Substitutions at the interface of a minibinder and a BamD-like domain

A protein surface that mixes aromatic and aliphatic side chains with charged ones poses a double problem: a binder must cover the nonpolar groups closely without stranding the polar groups away from water. The largely helical site on this bacterial outer membrane lipoprotein BamD-like domain-containing protein is such a surface, and it is approached here with a 69-residue, three-helix minibinder. All structures and binding effects are computed with a model, and none is measured.

Target sequence: MRTDTNRTLRRVFLTCLSVGFLVGGCTKESPADLLSQSKSLIQEKKYSDAITLLRQLMDKYPESEQAAEGQYMLGDTYIAFNKNFEQALNEYHVVVQNYPETRFAINAQFMIGYVLANFVGDYKQARMEYERFLELYSTEADSGLVQSVKFELENLGRDLNEIPQLKHISS

Starting binder sequence: NEEMEELLEEAKQLLEQAKKKGKVIAVMVLKDVIEELEEALEEGDEEDDEMVIKEAKQGIRFAMALLAQ

In the starting design, which is the first lead, the binder's second helix rests Val24, Ile25 and Met28 around target Ile42. Its third helix sets Phe62 among target Ile79, Ala80, Met111 and Phe119, with Arg61 and Ala65 beside target Tyr114. Each step modifies the current lead, and all substitutions are in the binder.

Introducing Glu10→Trp, Phe62→Glu and Ala65→Glu is predicted to lower binding. The pose shifts, and Trp10, in the first helix, only grazes target Ile169. Glu62 leaves the phenylalanine's nonpolar partners and hydrogen-bonds to target Tyr114, while Glu65 lies near the like charge of target Glu152. Lost burial and repulsion are both plausible causes, and the starting design is retained.

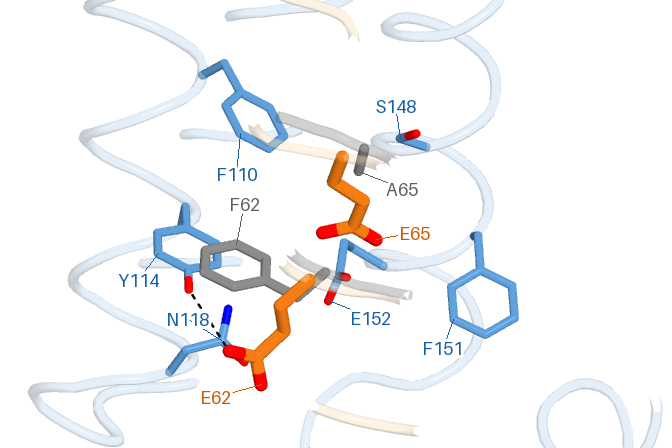
Phe62→Glu and Ala65→Glu near target Tyr114, Asn118 and Glu152, with the old binder laid onto the new pose, old side chains in gray, new ones in orange and target residues in blue. Each close-up shows one of several predicted models, with close polar atoms joined by dashes; a bond that most other predictions lack is treated as absent in the text.

Here Glu10→Leu, made alone, raises predicted binding. The glutamate's hydrogen bond to target His168 gives way to nonpolar contact with target Ile169. An exposed hydrogen bond competes with water, so covering a hydrophobic side chain may be worth more. This variant becomes the current lead.

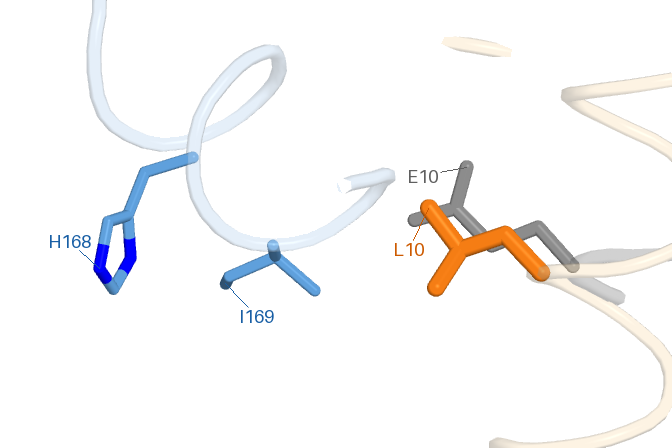
Glu10→Leu beside target His168 and Ile169.

Once Leu10→Asn, Lys54→Met and Phe62→Val are combined, binding is expected to fall sharply. Asn10 scarcely reaches target Ile169, and position 54 has no stable partner before or after. Val62 keeps target Ile79 and Phe119 but loses Ala80, Met111 and a backbone hydrogen bond to Tyr114. Valine probably underfills this pocket, although the loss of Leu10 may also contribute.

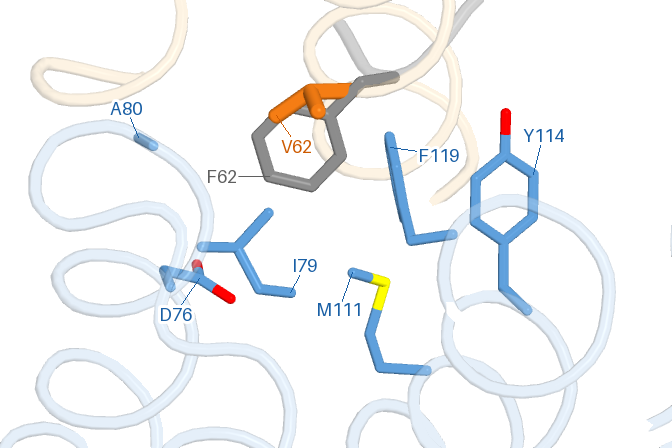
Phe62→Val among target Ile79, Ala80, Met111 and Phe119.

Relative to the current lead, Ala65→Gln makes a poorer binder in the model. Glutamine meets the same target rings as alanine, Phe110 and Tyr114, but binder Arg61 loses its backbone hydrogen bond to Tyr114 and binder Leu66 parts from target Met111. The longer side chain appears to ease the third helix off the surface.

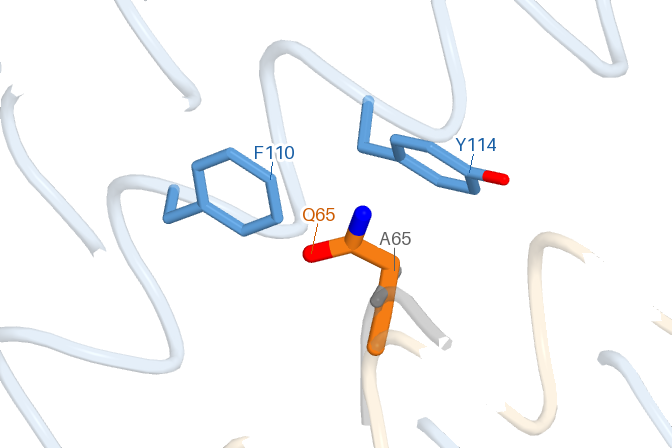
Ala65→Gln against target Phe110 and Tyr114.

The binder with Ile25→Val, Met28→Gln and Gln58→Phe is predicted to bind more avidly than the current lead. On the second helix, Val25 retains target Ile42 and Asp76 but releases Thr77 and Phe81, and Gln28 keeps only target Lys45. On the third, where glutamine touched just target Phe119, Phe58 also reaches Ile79, Lys83 and Phe85. Salt bridges form from binder Asp32 and Glu55 to target Lys45 and Lys83, respectively, while that between binder Arg61 and target Glu152 is lost. A ring filling a largely nonpolar recess is an attractive explanation, but the substitutions are not separated. All three are carried forward in the new lead.

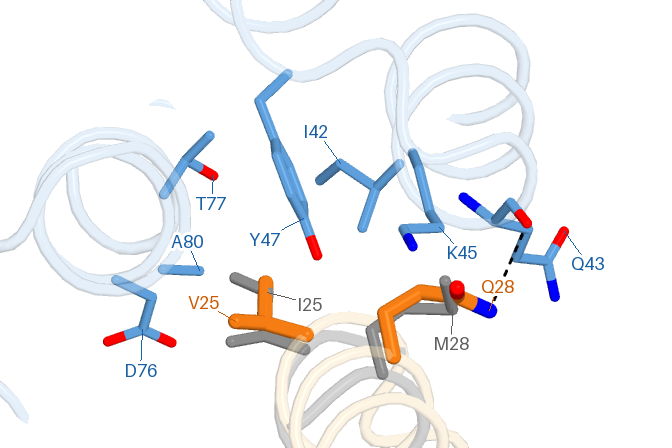
Ile25→Val and Met28→Gln near target Ile42, Lys45 and Asp76.

Introducing Gln28→Glu is expected to leave binding essentially intact. Glutamate forms a salt bridge and a backbone hydrogen bond with target Lys45 and touches Ile42 and Gln43. The cost of desolvating its charge may cancel these gains, and the lead keeps Gln28.

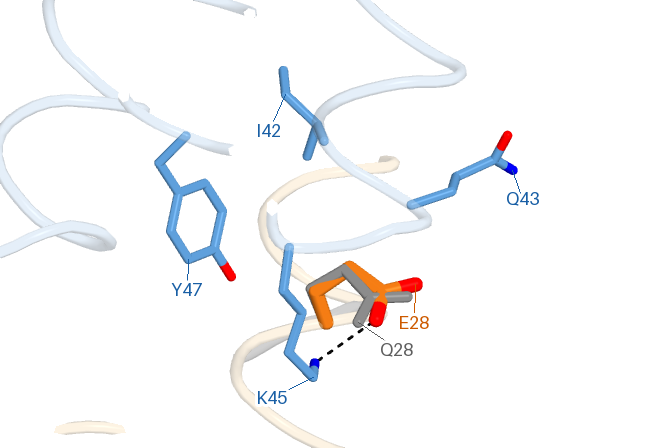
Gln28→Glu beside target Ile42, Gln43 and Lys45.

Here Glu55→Asp keeps modelled binding steady. The shorter acid on the third helix preserves the salt bridge to target Lys83, whose flexible side chain can presumably meet either length. Glu55 stays.

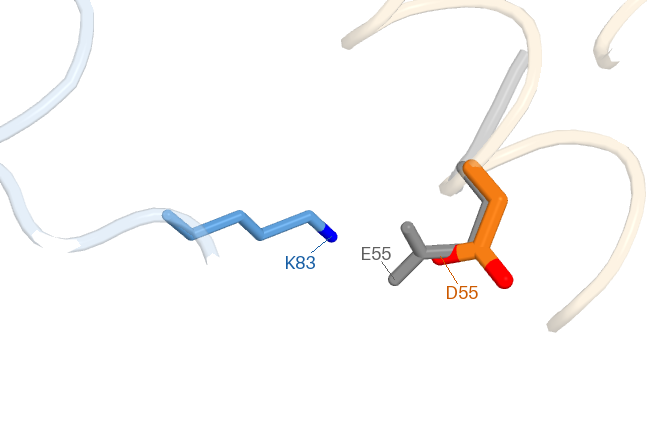
Glu55→Asp opposite target Lys83.

With Gln69→Leu, binding is expected to stay level with the current lead. This terminal residue trades its hydrogen bond to target Tyr72 for contact with that ring and with Phe110, Met111 and Leu145, while still touching Asn107. The broader contact brings no evident net gain, and the substitution is not adopted.

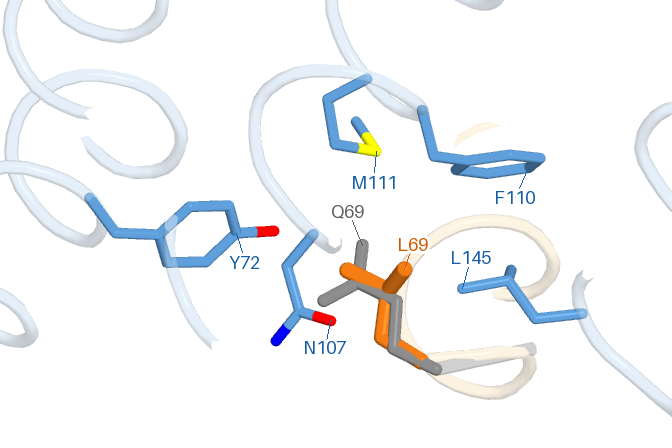
Gln69→Leu among target Tyr72, Asn107, Phe110, Met111 and Leu145.

Relative to the current lead, Glu2→Leu, Glu9→Lys and Phe58→Arg give a weaker predicted binder. Positions 2 and 9 hold no lasting target contact in either form. Arg58 keeps target Phe119 but gives up Ile79, Lys83 and Phe85, and binder Phe62 loses target Ala80. Position 58 is thus the likeliest cause, since arginine replaces a nonpolar ring with a positive charge near a lysine.

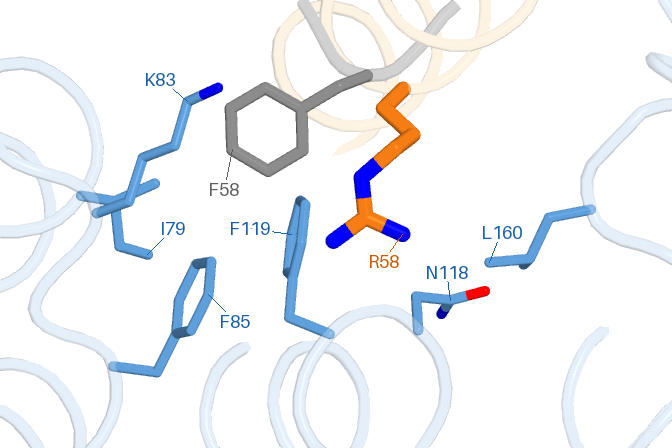
Phe58→Arg near target Ile79, Lys83, Phe85 and Phe119.

The binder with Ile53→Ala should, by prediction, bind about as avidly as the current lead. Neither residue at this third-helix position engages the target consistently, which fits the outcome, and Ile53 is kept.

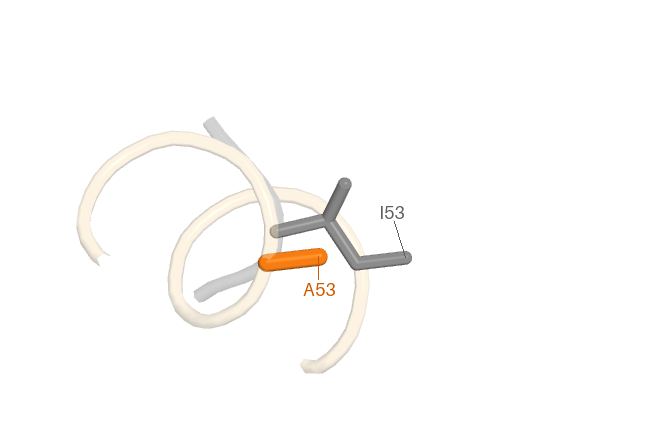
Ile53→Ala, with no target residue close enough to be drawn.

Introducing Glu2→Asp is predicted to leave binding much as it was. The exchange conserves charge near the binder's amino terminus, where neither acid has a persistent partner on the target. The lead is unchanged.

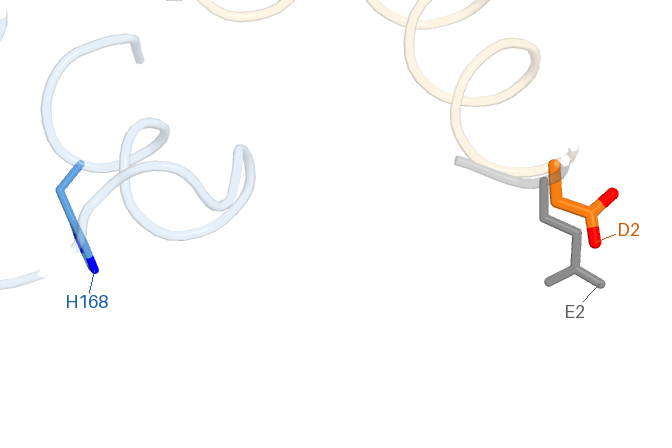
Glu2→Asp, with target His168 drawn.

Here Leu10→Tyr, Gln28→Ile and Ala65→Leu lower computed binding substantially. Leu10 only brushes target Leu166 in the current lead, whereas Tyr10 lies along Ile163, Gln165 and Leu166 and hydrogen-bonds to Gln165. Ile28 adds target Gln43. Leu65 meets target Met111 and Tyr114 as alanine does, but binder Phe62 and Leu66 both lose Met111, and the Arg61 backbone bond to Tyr114 disappears. Crowding at position 65 may outweigh the peripheral gains.

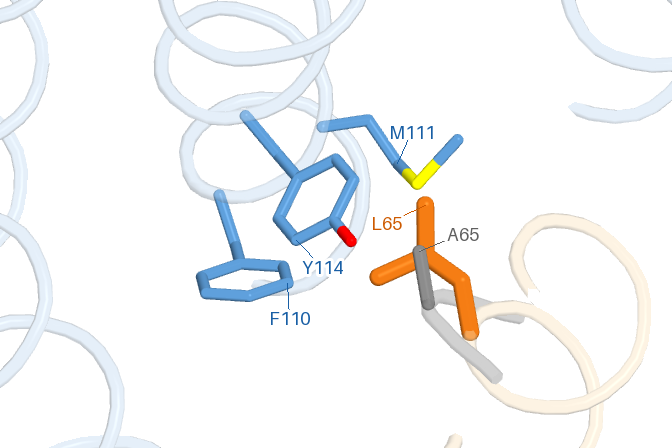
Ala65→Leu near target Phe110, Met111 and Tyr114.

Once Glu6→Leu, Arg61→Tyr and Leu66→Tyr are made together, binding is expected to decrease steeply. The pose moves, and position 6 loses its faint contact with target His168. Arg61 hydrogen-bonds to target Tyr114 through its own backbone and to the backbone of target Glu162, and lies against Phe119 and Ile163; Tyr61 simply rests on Phe110 and Tyr114. Tyr66 finds no stable partner in place of target Met111, and binder Phe62 loses target Ala80 and Phe119. Either tyrosine could be unseating the third helix.

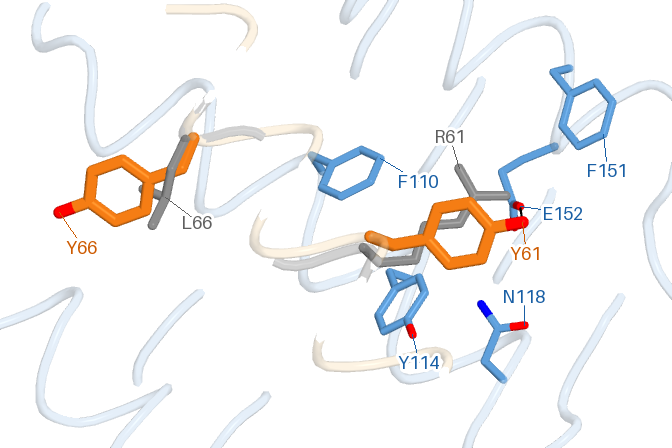
Arg61→Tyr and Leu66→Tyr near target Phe110 and Tyr114, with the old binder laid onto the new pose.

Relative to the current lead, Glu6→Arg, Leu7→Gln and Ala65→Ile produce a far poorer binder in the model. Neither Arg6 nor Gln7 holds on to the target. Ile65 keeps alanine's partners, yet binder Arg61 again loses its bond to target Tyr114 and binder Leu66 leaves target Met111. A branched side chain may fit badly here, though glutamine in place of Leu7 could also disturb the binder's own fold.

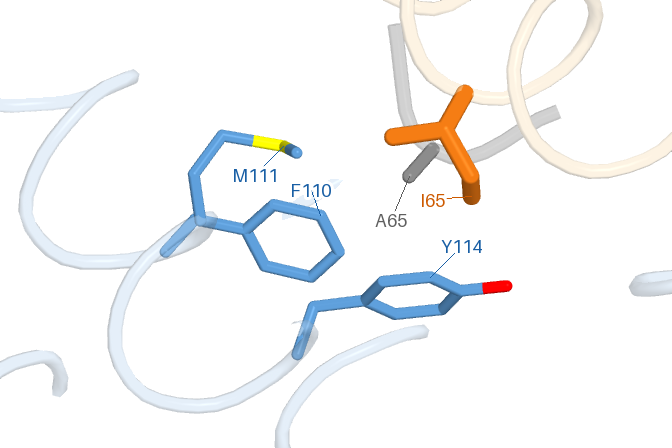
Ala65→Ile near target Phe110, Met111 and Tyr114.

The binder with Ala65→Leu alone is expected to bind less avidly than the current lead. Leucine adds target Phe110 to Met111 and Tyr114, but binder Arg61 loses both its backbone bond to Tyr114 and its contact with target Phe119. As polar glutamine also fares worse here, size seems to be the difficulty. The decline is smaller than when Tyr10 and Ile28 accompany Leu65, suggesting that this pair carries a cost which its contacts do not explain.

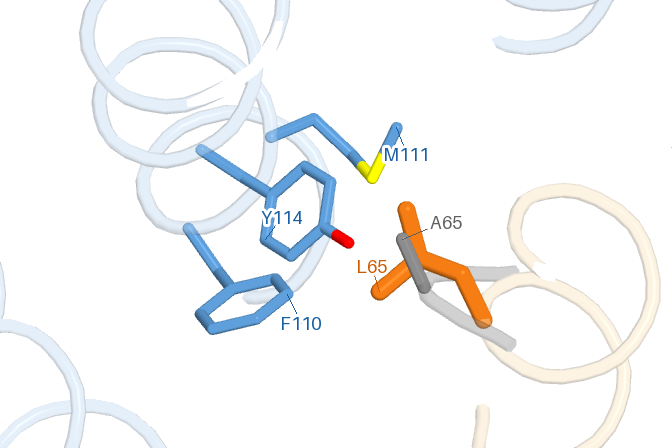
Ala65→Leu as a single substitution, against target Phe110, Met111 and Tyr114.

Introducing Gln28→Glu, Phe58→Val and Gln69→Thr is predicted to weaken binding. Glu28 again pairs with target Lys45, and Thr69 preserves the hydrogen bond to target Tyr72 while adding Phe110 and Met111. Val58 retains only target Phe119, and the salt bridge from binder Glu55 to target Lys83 breaks. Since Glu28 alone is neutral, loss of the ring is the probable cause, although Thr69 is not tested separately.

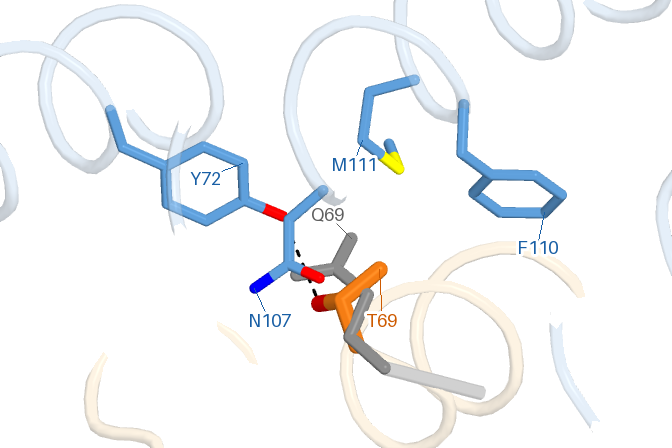
Gln69→Thr near target Tyr72, Asn107, Phe110 and Met111.

The best design overall is therefore the lead from the fifth step, carrying Glu10→Leu, Ile25→Val, Met28→Gln and Gln58→Phe. Its interface is modelled with confidence, and its predicted binding exceeds that of the starting design.

Final binder sequence: NEEMEELLELAKQLLEQAKKKGKVVAVQVLKDVIEELEEALEEGDEEDDEMVIKEAKFGIRFAMALLAQ

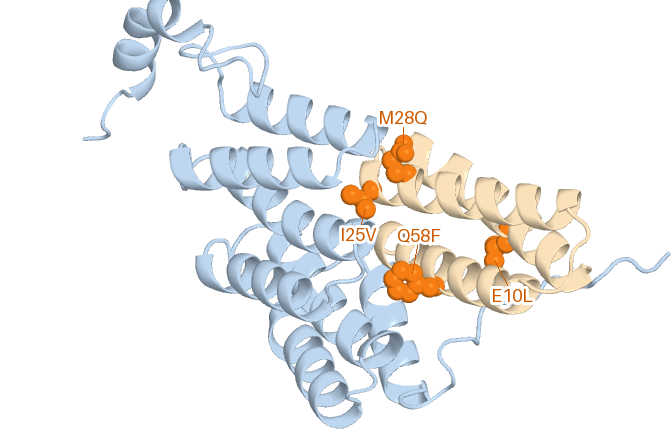
The whole final complex, with the target in pale blue, the binder in pale orange and side chains that differ from the start as orange spheres.

The predictions favor an interface carried chiefly by the binder's third helix. Phenylalanines at binder positions 58 and 62 cover the patch formed by target Ile79, Ala80, Phe85, Met111 and Phe119, and every variant with a smaller or charged replacement fares worse, though always alongside other substitutions. Binder position 65 is best left as alanine, which appears to let Arg61 bond to target Tyr114 and Leu66 reach target Met111. At the margins, leucine is preferred to glutamate at binder position 10, and Val24 and Val25 supply compact nonpolar contact with target Ile42. Binder acids at 32 and 55 complement target Lys45 and Lys83, while positions 28 and 69 tolerate some variation. The predictions disfavor added bulk at 65 above all, along with paired tyrosines at 61 and 66 and any exchange that sacrifices the central aromatic rings for contacts at the rim.